# Nanobody mutations against an Aphidius gifuensis nucleoside-diphosphate kinase

The target is nucleoside-diphosphate kinase from Aphidius gifuensis, an enzyme that transfers phosphate between nucleotides. The site examined is built from helices and loops and mixes aromatic, aliphatic and charged side chains.

Target sequence: MAENGKMTVSENNNKEKTLIMVKPDGVQRGLVGKIIQRYEEKGFKLVAIKMVWPTEELVKKHYAYHSEQPFFPALVKYICSGPVVAMVWEGFNAVKTGRIMLGTHTDFAPGTIRGDFCAHQIEKNITHGSHDLEAAKMEIKLWFSDKEIMNWTSWAEKWIYQ

Starting nanobody (VHH, 117 residues): EVQLVESGGGLVQPGGSLRLSCAASGGTLSSFLVGWFRQAPGKEREFVAAIIVVFGITAYADSVKGRFTISADNSKNTAYLQMNSLKPEDTAVYYCAKDLEERDIDWGQGTLVTVSS

Computed backbone of the complex, before any changes:
């Protein structure tokens, strides 16, 4: 078990990790604190956070899925246009729930981050959340070293997961 | 819920022009990366043009550079594809999409462009 389950992604649902990132437009709008608040209110544990001005190399790896698309250079330029805030959140079903909380570009439901902040302003797509568990594992390793991931125990854990 | 509806297709002679529109309903076209793709009969869907709306940065497929222009008007929730000097090879169903950096792209029904005599 330990040999195969030693990755930063949890071997049980309560330890599952996802990458949540505030994109340059979300940072410029001052939404970082509001987004953090949403994830803490849901009961997720913050295990890594940093503000970084991404390099082109980093962004190209993050969006490698689109590397053959003609719009890829423009996408890289956008994400590199200013600082982002990368975060790792841990908790039950964090990948799926984390994406539901963001809302998708086709489901801007009230109560989601995109629905609440994009519906009021000329802004949208202010965040990134890992698409699935495989993407979460790859993205976390890309944006964070192992030592930047904090293995701490929240005293609230027994109230959230009892 | 945001829905994208393409319009402006039709029959046009070679050398002619058409302007396609992609309108957002039920929300805003407040995407950072909006694009047009096309699919000719028997072929795979291919990229045509994209715009990063906030910065006005555009990208085009080589086959359409100099002839097609993508733009967006957030006040009208509309993206446009101006197609000039049309060729029979441009005959296809044209689709718009927003948030192209995402893995989940919802396509509309498209609008048919036919370039022939």
């Amino acid at each position: 078990m330990a040999e195969n389950g030693k990755m930063t992604v949890s071997e049980n649902n309560n330890k599952e990790k996802t990458l949540i990132m505030v994109k340059p437009d979300g940072v410029q709008r001052g939404l970082v604190g509001k987004i953090i608040q949403r994830y803490e209110e849901k009961g997720f544990k913050l295990v890594a956070i940093k503000m970084v001005w991404p390099t082109e190399e980093l962004v190209k790896k993050h969006y490698a899925y689109h590397s053959e698309q003609p719009f890829f250079p423009a996408l890289v330029k956008y994400i590199c246009s200013g600082p982002v805030v990368a975060m790792v959140w841990e908790g039950f079903n964090a990948v799926k729930t984390g994406r539901i909380m963001l809302g998708t570009h086709t489901d801007f439901a009230p109560g989601t981050i995109r629905g609440d902040f994009c519906a009021h302003q000329i802004e949208k797509n202010i965040t990134h959340g890992s698409h699935d568990l495989e993407a979460a594992k790859m993205e976390i390793k890309l944006w964070f070293s192992d030592k930047e991931i904090m293995n701490w125990t929240s005293w609230a854990e027994k109230w959230i997961y009892q | 819920e945001v829905q994208l509806v393409e319009s402006g297709g039709g029959l046009v002679q070679p050398g002619g022009s058409l302007r396609l529109s992609c309108a957002a309903s039920g929300g805003t076209l407040s995407s950072f990366l909006v694009g047009w793709f096309r699919q000719a009969p028997g072929k795979e869907r291919e990229f045509v043009a994209a715009i990063i709306v906030v910065f006005g940065i555009t990208a085009y497929a080589d086959s359409v550079k100099g002839r097609f222009t993508i733009s967006a008007d957030n006040s009208k929730n509309t993206a446009y594809l101006q197609m000039n000097s049309l060729k029979p090879e441009d005959t296809a169903v044209y689709y718009c999409a927003k948030d192209l950096e995402e893995r989940d792209i919802d396509w509309g029904q498209g609008t048919l462009v036919t370039v022939s005599s």

All structures and binding outcomes described here are computed predictions, not measurements. Numbering runs sequentially along each chain and follows no antibody scheme. Each step mutates the parent sequence, meaning the best design so far, and is compared with it.

## Step 1: A59Y + L100H

Binder A59 in CDR2 and L100 in CDR3 both acquire rings. Their original contacts are unknown, because the starting nanobody cannot be placed reliably on the target. In predicted binding, the pair is a regression from the parent sequence and is dropped. The variant cannot be placed either, so no contact explains the loss.

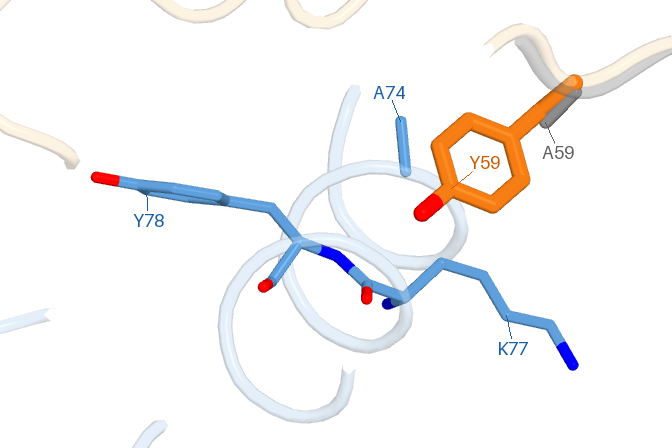
A59Y near target A74, K77 and Y78, with the parent laid onto the variant's pose, the old side chain gray, the new one orange and target residues blue. These views use one predicted model apiece and draw its polar contacts as dashes; the text goes by what most predictions agree on, which may be fewer bonds.

## Step 2: S30F + D99A

Binder S30 in CDR1 becomes aromatic, and D99 in CDR3 loses its charge. For binding to the target, the combination is predicted to be harmful, and it is discarded. The pose remains uncertain, leaving the cause open.

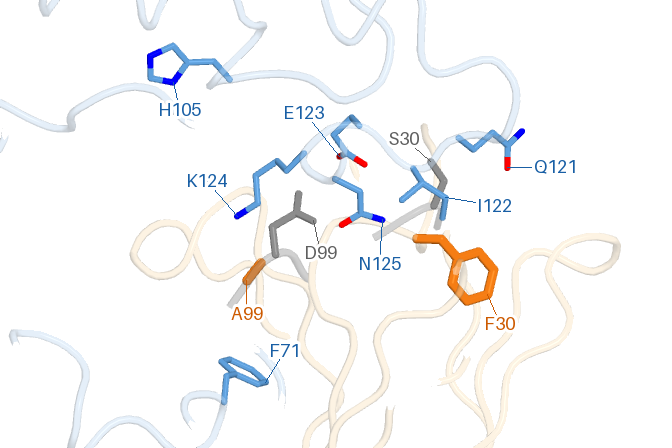
S30F + D99A with target residues including F71, I122, E123 and N125.

## Step 3: I52S + A59S

Serine replaces two nonpolar residues in the binder's CDR2. Modeling suggests that this loosens binding relative to the parent sequence, which stays in place. Lost hydrophobic surface could contribute, but there is no dependable pose against which to check that idea.

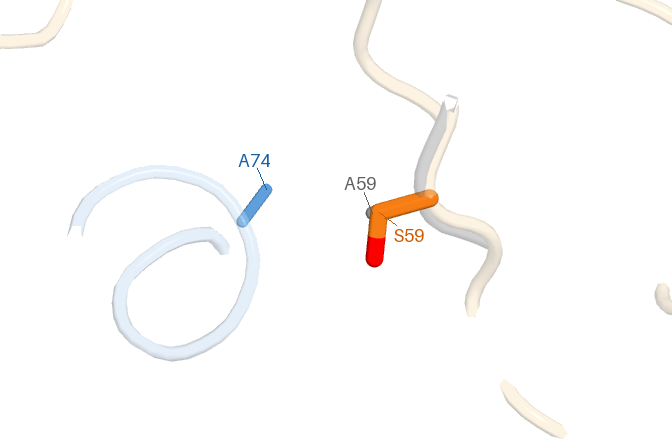
A59S beside target A74, with the parent laid onto the variant's pose.

## Step 4: L33D + I52V

Binder L33 in CDR1 becomes acidic, and I52 in CDR2 loses a carbon. The expected consequence for complex formation is a loss, so the pair is not kept. Neither new residue has contacts that can be trusted.

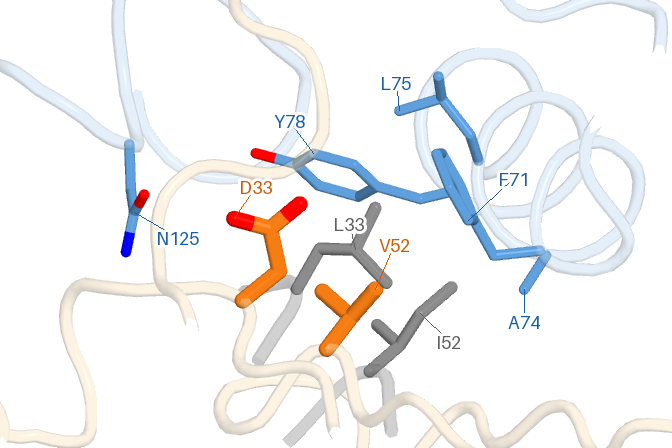
L33D + I52V with target F71, A74, L75, Y78 and N125.

## Step 5: S30Q + S31Y

Adjacent serines in the binder's CDR1 give way to a longer amide and a phenol. Against the target, this is a computed setback, and the parent sequence stands. With the binder's placement unresolved, the effect has no evident structural cause.

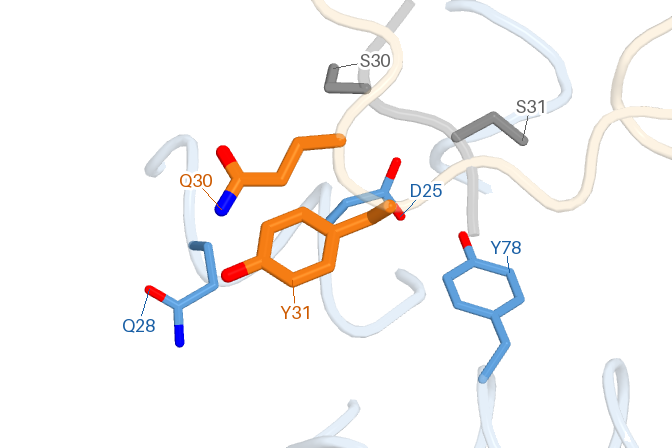
S30Q + S31Y near target D25, Q28 and Y78, with the parent laid onto the variant's pose.

## Step 6: L33I + E101K

Binder L33 in CDR1 becomes its beta-branched isomer, while E101 in CDR3 reverses charge. For predicted binding, the pair is detrimental and is set aside. No reliable complex emerges to show which mutation matters.

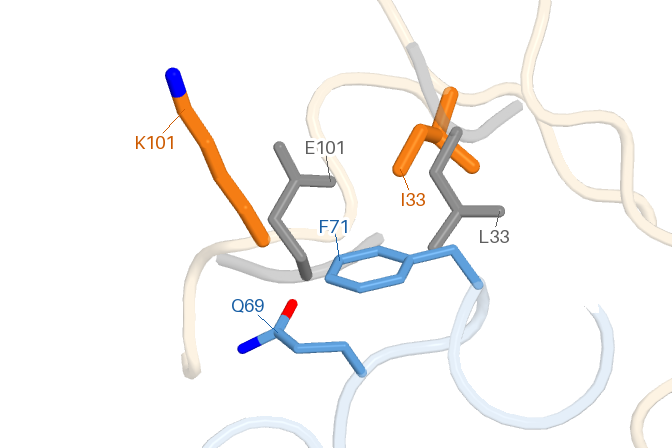
L33I + E101K near target Q69 and F71, with the parent laid onto the variant's pose.

## Step 7: K98T + L100S

Small hydroxyl side chains replace basic K98 and hydrophobic L100 in the binder's CDR3. The model suggests looser binding than for the parent sequence, and neither mutation is retained. The binder's orientation is again too uncertain to interpret.

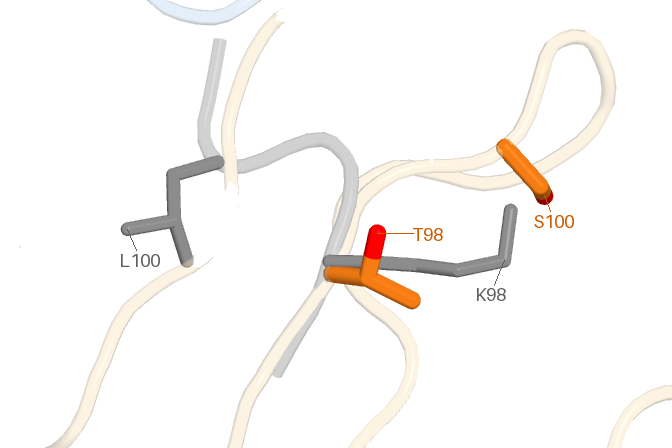
K98T + L100S, with the parent laid onto the variant's pose and no target residue near enough to draw.

## Step 8: I57V + D99T

Binder I57 in CDR2 is shortened, and D99 in CDR3 becomes neutral. The computed consequence for complex formation is a loss, with no settled pose to account for it. The starting nanobody remains the parent sequence.

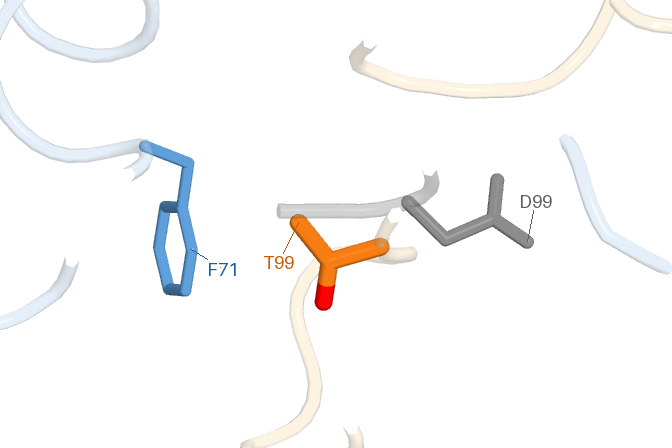
D99T near target F71, with the parent laid onto the variant's pose.

## Step 9: L33M + I52V

Binder L33 in CDR1 becomes an unbranched methionine, and I52 in CDR2 becomes valine; neither old residue has established contacts. Predicted binding improves on the parent sequence, and both mutations are carried forward.

The binder now adopts a credible pose. Its M33 rests against target F71, A74 and L75, and its V52 against target Y78. This variant differs from that of step 4 only at position 33, so methionine is favored over aspartate there, probably because a flexible nonpolar chain suits a hydrophobic patch where a charge would be costly to bury. The contribution of I52V is not isolated.

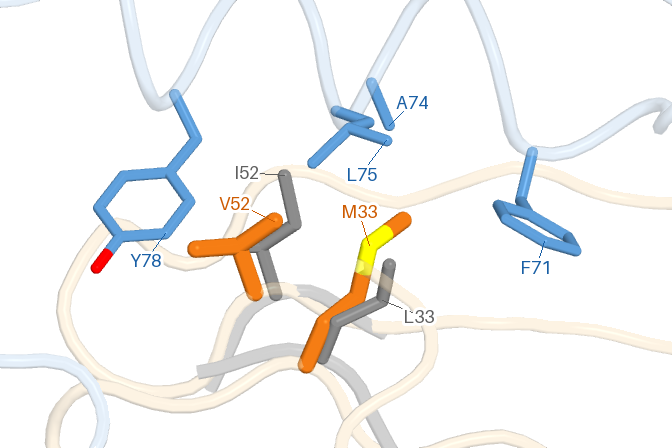
L33M + I52V with target F71, A74, L75 and Y78.

## Step 10: S30R + E101N

Binder S30 in CDR1 only grazes target I122 and E123. Binder E101 in CDR3 forms a salt bridge with target K23, lies against Y63 and L75, and makes a hydrogen bond to N125 and a backbone hydrogen bond to Y65. For binding to the target, S30R + E101N is predicted to be very harmful, and it is rejected.

The binder no longer has a well-defined pose. Removing the acid next to target K23 is a plausible cause, although the bulky, positive arginine may equally be responsible.

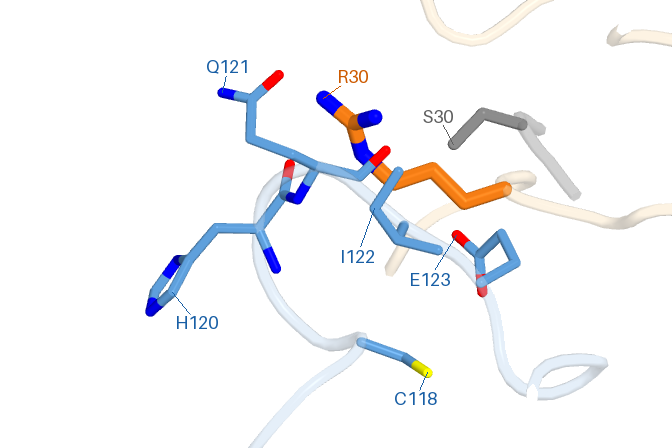
S30R near target H120, Q121, I122 and E123, with the variant laid onto the parent's pose.

## Step 11: F32L + V52I

Binder F32 in CDR1 contacts target E123 and N125, and binder V52 in CDR2 contacts target Y78. The modeled complex suggests that F32L + V52I leaves binding essentially unchanged, so the parent sequence is kept.

Binder L32 meets target Y78 and N125, and binder I52 meets target A74. Binder S30 takes over from V2 in touching target F108, while binder E101 loses its salt bridge to target K23 and its packing against Y63. These conservative swaps appear to redistribute contacts, and that particular salt bridge seems dispensable in this setting.

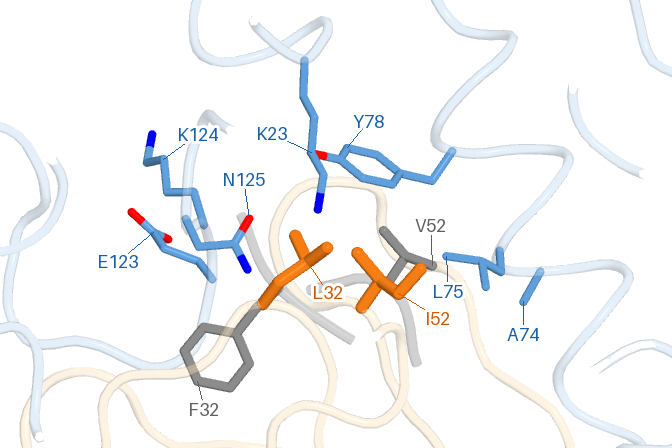
F32L + V52I with target residues including A74, Y78, E123 and N125.

## Step 12: S31Y + E101D

Binder S31 in CDR1 makes only glancing contact with target D25, Y78, I122, E123 and N125. Binder E101 in CDR3 pairs with target K23 and also contacts Y63, Y65, L75 and N125. The predicted consequence of S31Y + E101D for complex formation is a large gain, and the variant becomes the parent sequence.

The pose shifts. Binder Y31 lies against target R29, I122 and N125. Binder D101 keeps the salt bridge to target K23, makes a backbone hydrogen bond to Y63 and touches Y78. Binder F55 gains target P24 and D25, and binder V2 moves from target F108 to Q121.

Tyrosine may fill space that serine leaves empty, while the shorter acid preserves the charge pairing. Neither can be credited alone, and since S31Y also belongs to the losing pair of step 5, any benefit from it may depend on the surrounding sequence.

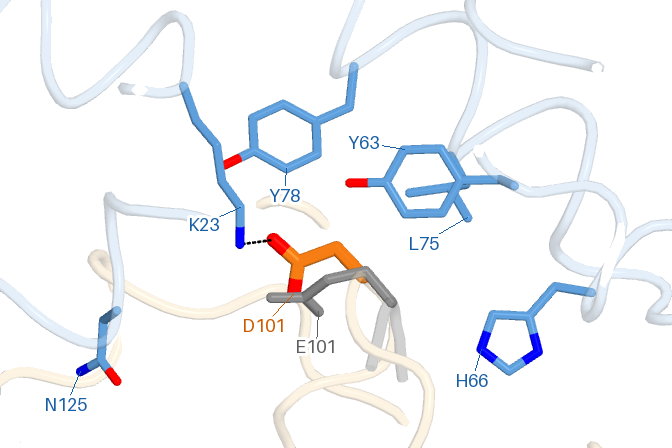
E101D with target K23, Y63, H66, L75, Y78 and N125.

## Step 13: E102W + D104S

Both mutations remove acids from the binder's CDR3. E102 has a salt bridge to target K23, a hydrogen bond to H128 and a backbone hydrogen bond to H66, whereas binder D104 only brushes target H131. In computed binding, the pair is a severe regression from the parent sequence and is dropped.

Binder W102 keeps the backbone bond to target H66, presses against target L102, K124, H128 and G129, and hydrogen-bonds to the K124 backbone. Binder D99 gains a salt bridge to target K124. The new contacts evidently do not compensate, perhaps because tryptophan is too bulky here or because losing both acids suits this basic region poorly.

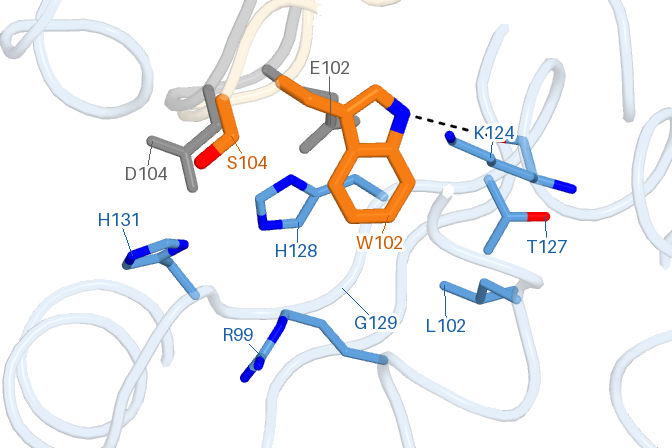
E102W + D104S with target residues including R99, L102, K124, H128 and H131.

## Step 14: V54S + E102T

Binder V54 in CDR2 scarcely reaches target D25 and R29, while binder E102 in CDR3 engages target K23, H66 and H128. For binding to the target, V54S + E102T is predicted to be beneficial, and both mutations enter the parent sequence.

Binder S54 hydrogen-bonds to target D25, and binder T102 retains only the backbone bond to target H66. A hydroxyl probably suits the charged surface around target D25 better than valine does, though the two effects are not separated. An acid at binder position 102 appears unnecessary, possibly because binder D101 still pairs with target K23.

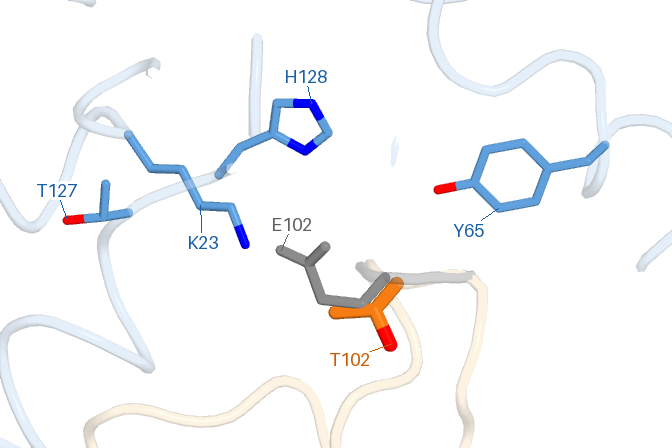
E102T with target K23, Y65, T127 and H128.

## Step 15: G26L + R103Q

Binder G26 in CDR1 skims target F117 and Q121, and binder R103 in CDR3 lies against target Y65 and H131. The modeled complex suggests that G26L + R103Q does not appreciably change binding, and the parent sequence stays.

Binder L26 packs against target F117, and binder Q103 keeps the arginine's partners. Position 103 may therefore supply packing more than charge, while the added leucine contact brings no evident net benefit.

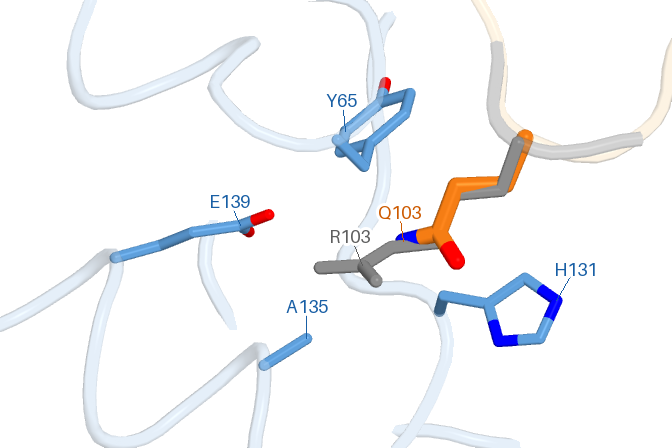
R103Q with target Y65, H131, A135 and E139.

## Step 16: Y31L + I57V

Binder Y31 in CDR1 hydrogen-bonds to target R29 and packs against R29, I122 and N125. Binder I57 in CDR2 covers target A74, K77 and Y78. The expected consequence of Y31L + I57V for complex formation is a large loss, and the pair is discarded.

Binder L31 has no stable target contact, and binder V57 keeps target A74 and K77 but loses Y78. The pose shifts, with target Y78 gaining binder F32 and losing binder D101. Both smaller side chains probably fall short of their former partners, although their shares in the loss are unknown.

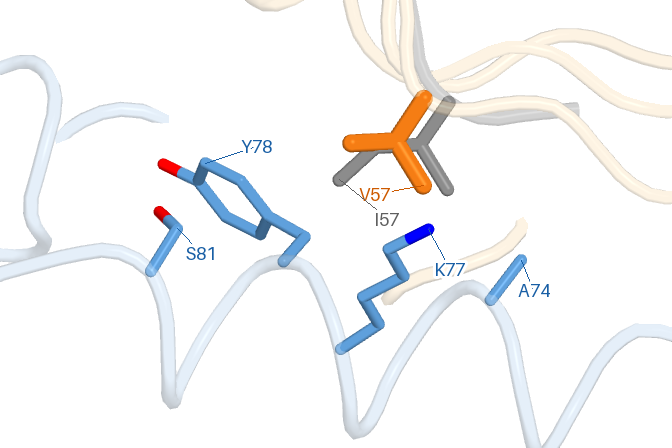
I57V with target A74, K77, Y78 and S81.

## S31Y + L33M + I52V + V54S + E101D + E102T

The best design overall combines the mutations of steps 9, 12 and 14. It has a confidently modeled interface and is predicted to bind far better than the starting nanobody.

Final sequence: EVQLVESGGGLVQPGGSLRLSCAASGGTLSYFMVGWFRQAPGKEREFVAAIVVSFGITAYADSVKGRFTISADNSKNTAYLQMNSLKPEDTAVYYCAKDLDTRDIDWGQGTLVTVSS

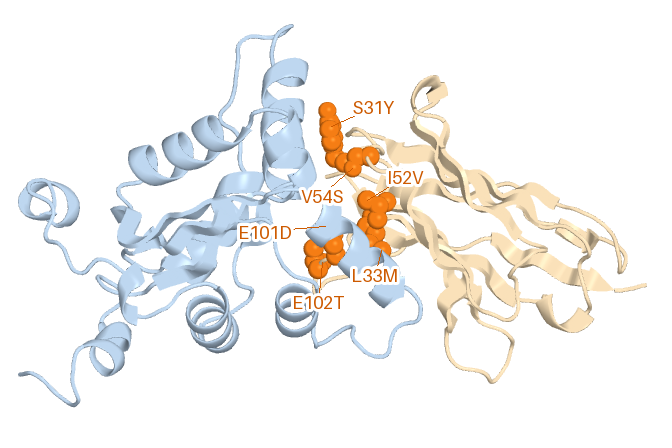
The whole final complex, with the target pale blue, the binder pale orange and side chains that differ from the start as orange spheres.

The predictions favor a binder that covers the target's helical face from P70 to S81 with nonpolar side chains. Binder M33, V52, F55, I57 and L100 do this together with framework F37 and F47. Beside that patch, the favored design places a tyrosine at binder position 31 against target R29, I122 and N125, and a small hydroxyl at position 54 next to target D25.

In CDR3, the predictions favor an acid at binder position 101, aspartate in the best design, paired with target K23. Binder L100 and T102 make backbone hydrogen bonds to target H66, and in the final complex binder D104 forms a salt bridge with target R99 and a hydrogen bond with H131. Binder positions 26, 32 and 103 appear more tolerant.

Because mutations are tested in pairs, most cautions are tentative. The predictions disfavor aspartate at binder position 33 most clearly, and also count against variants that remove the acid at 101, shrink Y31 and I57 together, or combine a bulky residue at 102 with loss of the acid at 104.